Student: A tryptophan sits on a strand of this target, an SRPBCC family protein, in a site rich in aromatic and basic residues. The target sequence is: MSSSIYVDAPAERVWKLIDEARYWPEWSTICVKVWGAPDEDGWQRGHRFGFLLRIGGRQIPFFVTITRVEAGKLIKWHSTKFTITAVRSISVESEGNGCRVTDSKCFSSYLLPIGLAYPRGIIRTMTESWLSEIKNEAESHE

The starting minibinder, 67 residues long, is: GDEDDEEFRRIEAEYDREIEATVRRAERRARRVARRLGLDEAEYQRARSLILALSILRFLSTFDPRD

In silico complex, binder last:
């Protein structure tokens, strides 16, 4: 599942919002709390951190490991809990005078039929709200 | 800092313990269903997978981390 949004702000400004995860709760109503976010040294492959997301009226924690970082462009992480693997990537690409932010999520399990019960609509709505908040924050200083 | 790292580890450990407990409960339920209904091995494995999936998805949507 993938969602994107155009942001009328420089890609660097948008990337800074994503990069500084310790501040996500200050501008997002979707991300309530962050634990173990990287400091000024930034993201590194293998770094573990956690975050609490508001999804469908619930606060749901995620505990993840960074798997890929392309500074200014892409961050990717994964988590596996009892055969359920979640993979997320967030990318920023210049587009016109601004940029496009893409947030992609994949859930899978080799053992459990999670495709039957995965709440795709609720997850998409949350993701689109998160992207709108990035857009609003990045554009509020223009 | 040190307190944020300790909180992260504590919450993840509790989450992992609760998943394990959820799995154990679901497996006990699957075994009871199989015995009650006389399921063969293939039927048991299908029932077990479904019960596990529903139980874990319910846990994922209801776990409330403590601060």
């Amino acid at each position: 599942m993938s969602s994107s949004i155009y942001v009328d702000a420089p890609a660097e400004r948008v990337w800074k919002l994503i990069d500084e995860a310790r501040y996500w709760p200050e501008w997002s109503t979707i991300c309530v709390k962050v634990w173990g976010a990287p400091d000024e040294d930034g993201w590194q492959r293998g770094h573990r951190f956690g975050f609490l997301l508001r999804i469908g009226g619930r606060q749901i924690p995620f505990f993840v490991t960074i798997t890929r970082v392309e500074a200014g462009k892409l961050i990717k992480w994964h988590s596996t809990k009892f055969t359920i693997t979640a993979v997320r990537s967030i990318s920023v690409e210049s587009e016109g005078n601004g940029c496009r932010v893409t947030d992609s999520k994949c859930f899978s399990s080799y053992l459990l039929p999670i495709g039957l019960a995965y709440p795709r609509g609720i997850i998409r709505t949350m993701t689109e709200s998160w992207l709108s908040e990035i857009k609003n924050e990045a554009e509020s200083h223009e | 800092g040190d307190e944020d790292d300790e909180e992260f580890r504590r919450i993840e450990a509790e989450y992992d313990r609760e998943i394990e407990a959820t799995v154990r409960r679901a497996e006990r339920r699957a075994r009871r269903v199989a015995r009650r209904l006389g399921l063969d091995e293939a039927e048991y494995q299908r029932a077990r997978s479904l019960i596990l999936a529903l139980s874990i998805l319910r846990f994922l949507s209801t776990f409330d981390p403590r601060d």

How do they meet?

Tutor: The binder's first helix lies across the target's Trp35, Phe63 and Lys81. Its second helix reaches target Leu112, Pro113 and Ala117, and its closing loop rests on target Pro61. Every structure and binding effect here is predicted, and none is measured.

Student: Which way does binding move with glutamine in place of the binder's Phe8, tryptophan in place of Ser49 and methionine in place of Phe63?

Tutor: Sharply downward, the predictions say. Gln8 still touches target Trp35 and Phe63 but loses Phe49 and Gly50, and the binder's loop leaves target Pro61. Trp49 gains contacts along target Leu111 to Pro113, apparently too little to compensate. No single mutation can be blamed.

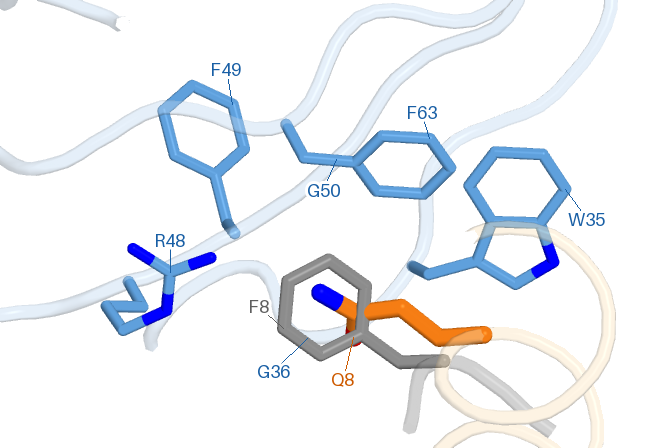
Glutamine (orange) in place of Phe8 (gray), with target residues including Trp35, Phe49 and Phe63 in blue. Here and below, any dashes link polar atoms that lie close in one sampled model; the text goes by what most predictions agree on, which may be fewer bonds.

Student: Do alanine in place of Phe8, asparagine in place of Glu12 and alanine in place of Ile56 help, hurt or do neither?

Tutor: They are predicted to hurt badly, leaving no reliable bound arrangement. The variant removes the ring against target Trp35, the salt bridges to target Arg48 and Lys81, and the bulk against target Phe82 and Ile84. Any of these losses could matter.

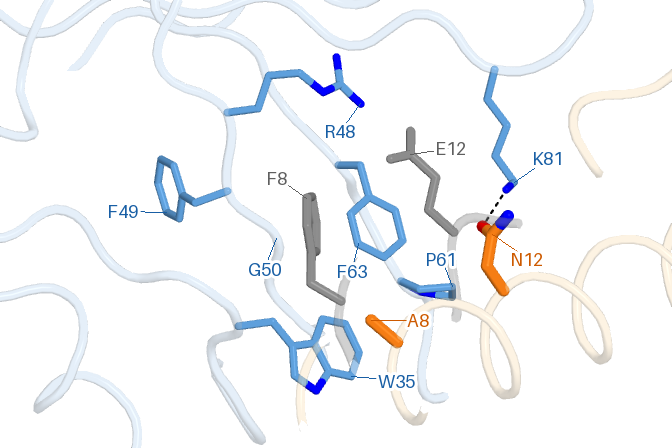
Alanine in place of Phe8 and asparagine in place of Glu12, near target Trp35, Arg48 and Lys81.

Student: How does phenylalanine in place of Tyr15 compare with the current lead, still the starting design?

Tutor: It probably matches it, so the lead stays. Either ring lies against target Pro61, Phe63 and Lys81, which suggests the hydroxyl adds little.

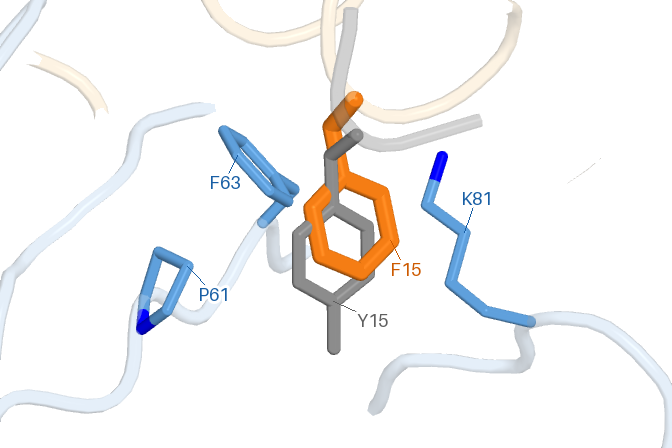
Phenylalanine in place of Tyr15, beside target Pro61, Phe63 and Lys81.

Student: What does glutamine in place of Glu12 do to complex formation?

Tutor: It is predicted to disfavour it strongly. Glu12 pairs with target Arg48 and Lys81 while resting on Phe63, and with glutamine the binder cannot be placed dependably. Presumably the neutral amide gives up the salt bridges and offers little in exchange.

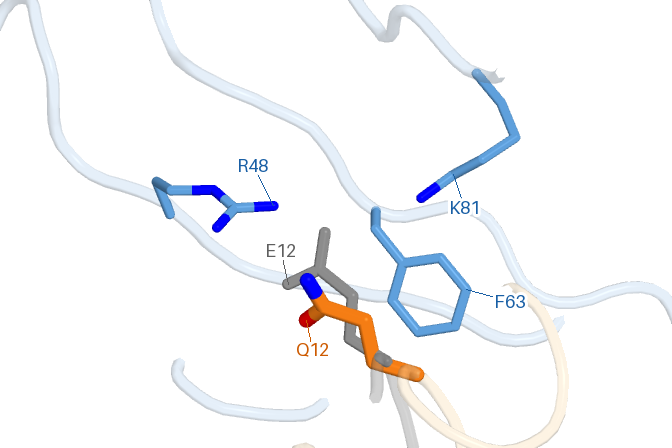
Glutamine in place of Glu12, near target Arg48, Phe63 and Lys81.

Student: Do tyrosine in place of Phe8, arginine in place of Ile11 and glutamate in place of Asp16 make a weaker binder?

Tutor: Yes, weaker, as modelled. All three keep their target partners, although binder Tyr15 and Ile19 slip off target Lys81, and binder Asp4 off Trp35. Arginine's charge may suit the target's Trp35 and Phe63 poorly, but its effect is not isolated.

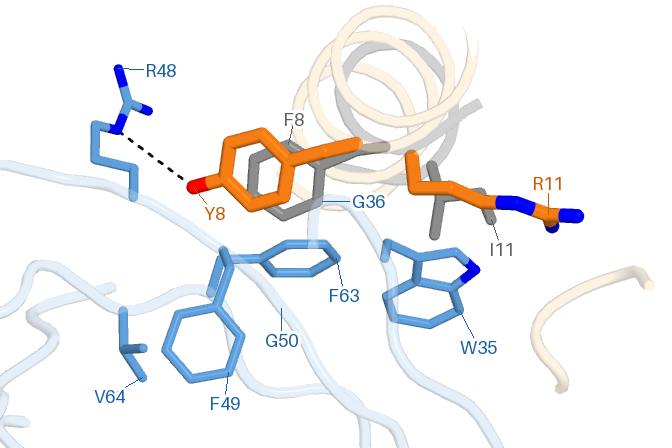
Tyrosine in place of Phe8 and arginine in place of Ile11, near target Trp35 and Phe63.

Student: With methionine in place of Glu12, is binding tightened or loosened?

Tutor: Greatly loosened, by the look of the prediction, and no convincing complex emerges. A flexible nonpolar chain apparently cannot repay the loss of the salt bridges to target Arg48 and Lys81.

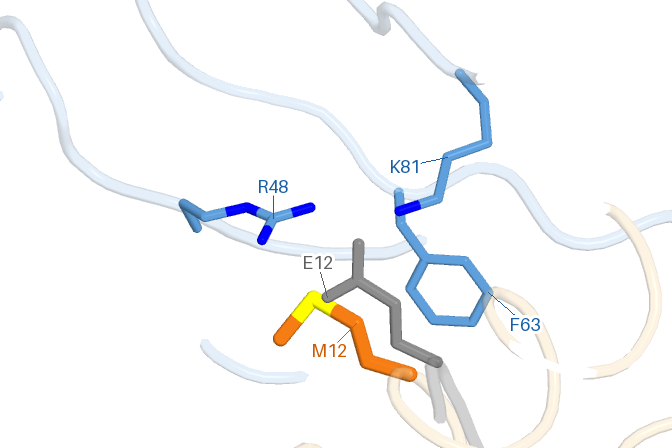
Methionine in place of Glu12, near target Arg48, Phe63 and Lys81.

Student: Where does binding go with leucine in place of Asp4, phenylalanine in place of Leu60 and tryptophan in place of the binder's Phe63?

Tutor: Downward, by prediction. Leu4 loses aspartate's contact with target Trp35 and its hydrogen bond to the Gly36 backbone. Phe60 reaches target Lys81 and Ile84, while Trp63 stays on target Pro61. The losses at position 4 may outweigh the added packing.

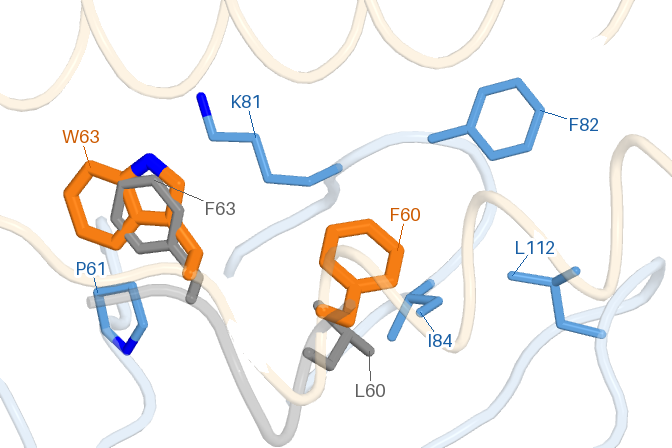
Phenylalanine in place of Leu60 and tryptophan in place of binder Phe63, near target Pro61, Lys81 and Ile84.

Student: How would you rate isoleucine in place of Tyr15, aspartate in place of the binder's Leu52 and glycine in place of Ala53?

Tutor: They are expected to hurt severely. Ile15 keeps target Phe63 but loses Pro61 and Lys81, while the other two largely let go of target Leu112 and Pro113. Glycine may also destabilize the second helix.

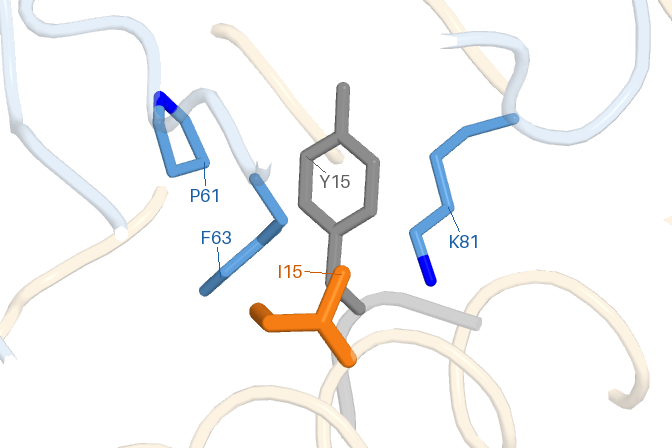
Isoleucine in place of Tyr15, near target Pro61, Phe63 and Lys81.

Student: How does alanine in place of Pro65 compare with the current lead?

Tutor: It probably outperforms it, and becomes the current lead. Proline rests on target Leu52 and Pro61, whereas alanine lies against target Gln59 and forms a backbone-to-backbone hydrogen bond with it. The backbones of binder Ser61 and Phe63 also bond to target Arg58. Alanine has the amide hydrogen and flexibility that proline lacks, which plausibly lets the loop pair with this strand.

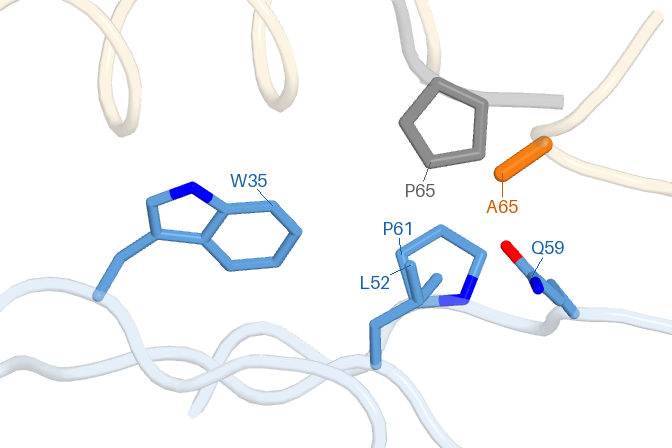
Alanine in place of Pro65, near target Leu52, Gln59 and Pro61.

Student: What should aspartate in place of Ile19 do to complex formation?

Tutor: It is predicted to disfavour it heavily, with no trustworthy placement of the binder. Ile19 covers target Lys81 and Phe82. Despite the lysine's charge, this spot seems to want nonpolar bulk, which a short carboxylate cannot supply.

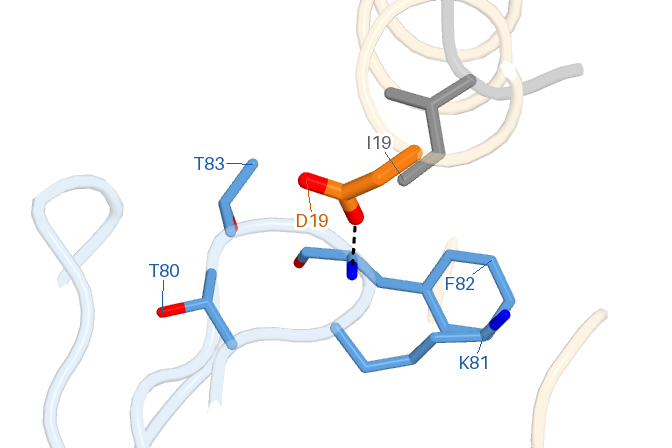
Aspartate in place of Ile19, near target Lys81 and Phe82.

Student: Is the binder weaker with leucine in place of Ile19, alanine in place of Glu20 and leucine in place of Ser61?

Tutor: No, it is predicted to be stronger, and all three join the current lead. Leu61 trades a hydrogen bond to target Arg58 for packing against Pro119. Leu19 keeps target Lys81 but leaves Phe82, and position 20 has no lasting contact either way. The new nonpolar contact may help, but the credit cannot be divided.

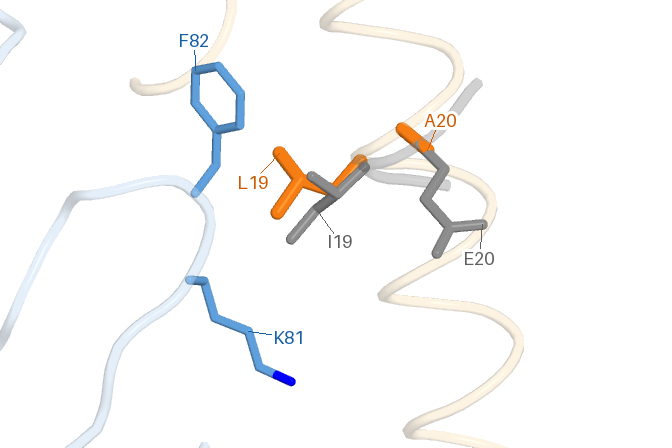
Leucine in place of Ile19 and alanine in place of Glu20, with target Lys81 and Phe82.

Student: Does arginine in place of Ser49 tighten or loosen binding?

Tutor: Seemingly neither, as computed, so serine stays. It only grazes target Leu111 to Pro113, and arginine settles against Leu111 without evident benefit.

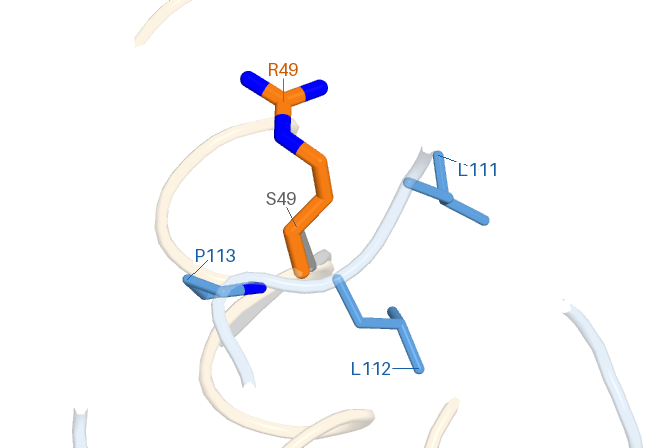
Arginine in place of Ser49, near target Leu111, Leu112 and Pro113.

Student: Which direction does binding take with arginine in place of Leu57?

Tutor: Upward, in the prediction, making this the current lead. Leucine touches target Ile114 and Ala117. Arginine keeps Ala117, reaches Pro119 and hydrogen-bonds to the target's Leu116 backbone. Its long stem likely preserves packing while its tip adds a polar anchor.

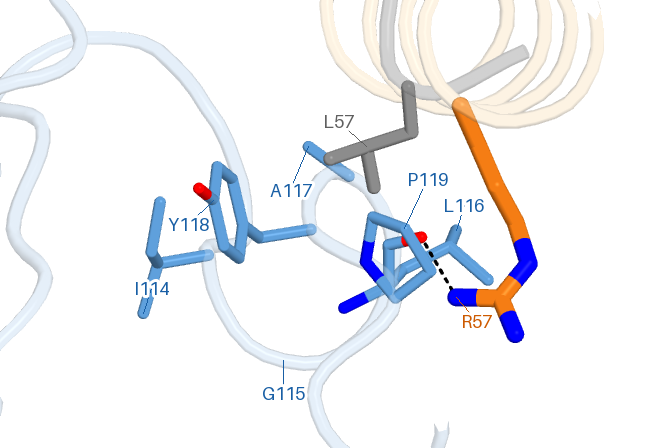
Arginine in place of Leu57, near target Leu116, Ala117 and Pro119.

Student: Is tyrosine in place of Glu12 helpful, harmful or neutral?

Tutor: Neutral, as modelled, and it is not kept. The salt bridges go, but the ring lies against target Pro61, Phe62, Phe63 and Lys81, with a hydrogen bond to that lysine. This seems to supply the compensation that glutamine and methionine lack.

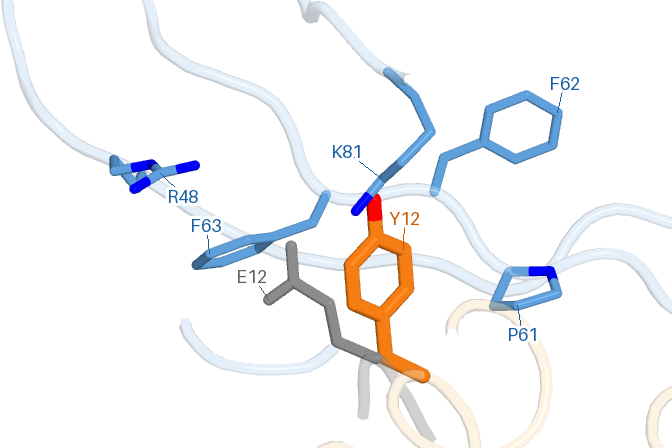
Tyrosine in place of Glu12, near target Arg48, Phe62, Phe63 and Lys81.

Student: How do serine in place of Leu54, glutamine in place of the binder's Phe63 and methionine in place of Arg66 fare against the current lead?

Tutor: They probably underperform it by a wide margin. Ser54 loses target Leu116, and Gln63 keeps target Pro61 but drops the hydrogen bond to Arg58. Met66 abandons target Gly57 and Gln59 for Trp35. Both the second helix and the loop appear to lose grip.

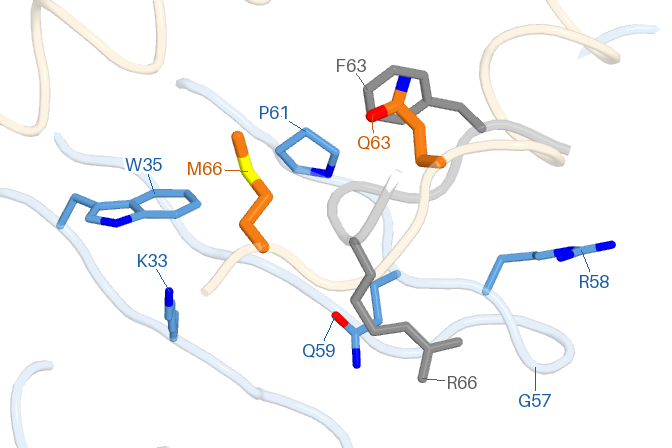
Methionine in place of Arg66 and glutamine in place of binder Phe63, near target Trp35, Arg58, Gln59 and Pro61.

Student: With Arg57 now in the binder, what does arginine in place of Ser49 do to complex formation?

Tutor: It is predicted to leave it about the same, so the lead holds. Here serine hydrogen-bonds to the target's Leu111 backbone, and arginine swaps that for packing against the same residue, apparently an even trade.

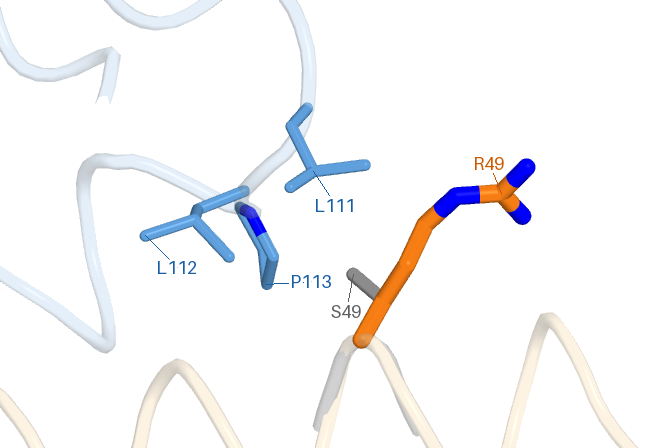
Arginine in place of Ser49, beside target Leu111, Leu112 and Pro113.

Student: Which design is best overall?

Tutor: The one carrying Leu19, Ala20, Arg57, Leu61 and Ala65, which is predicted to bind far better than the start: GDEDDEEFRRIEAEYDRELAATVRRAERRARRVARRLGLDEAEYQRARSLILALSIRRFLLTFDARD

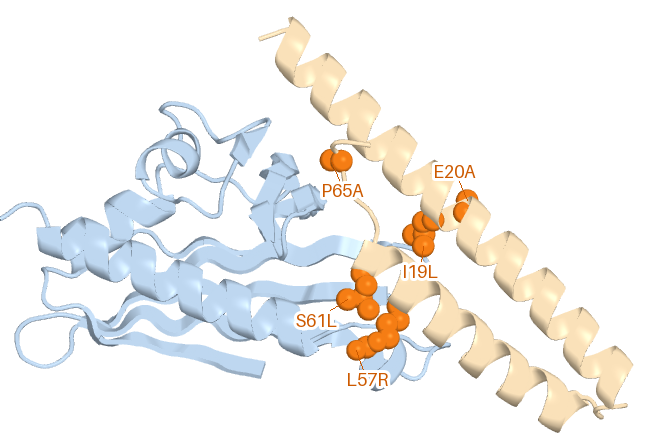
The final complex, with the target pale blue, the binder pale orange and side chains that differ from the start as orange spheres.

Student: So what does this target want from a binder?

Tutor: On the first helix, the predictions favour aromatic rings at 8 and 15 and a nonpolar residue at 11, covering target Trp35, Pro61 and Phe63, though that evidence comes mostly from combined mutations. Position 12 does best with glutamate pairing with target Arg48 and Lys81, or with tyrosine packing there instead. Position 19 suits isoleucine or leucine.

On the second helix, they favour arginine at 57 reaching the target's Leu116 backbone, amid nonpolar residues facing target Phe82, Leu112 and Pro119, while position 49 accepts serine or arginine. In the loop, they favour alanine over proline at 65, with the backbone free to bond to target Arg58 and Gln59. They argue against glutamine or methionine at 12, aspartate at 19, and swapping several packing residues for small or polar ones.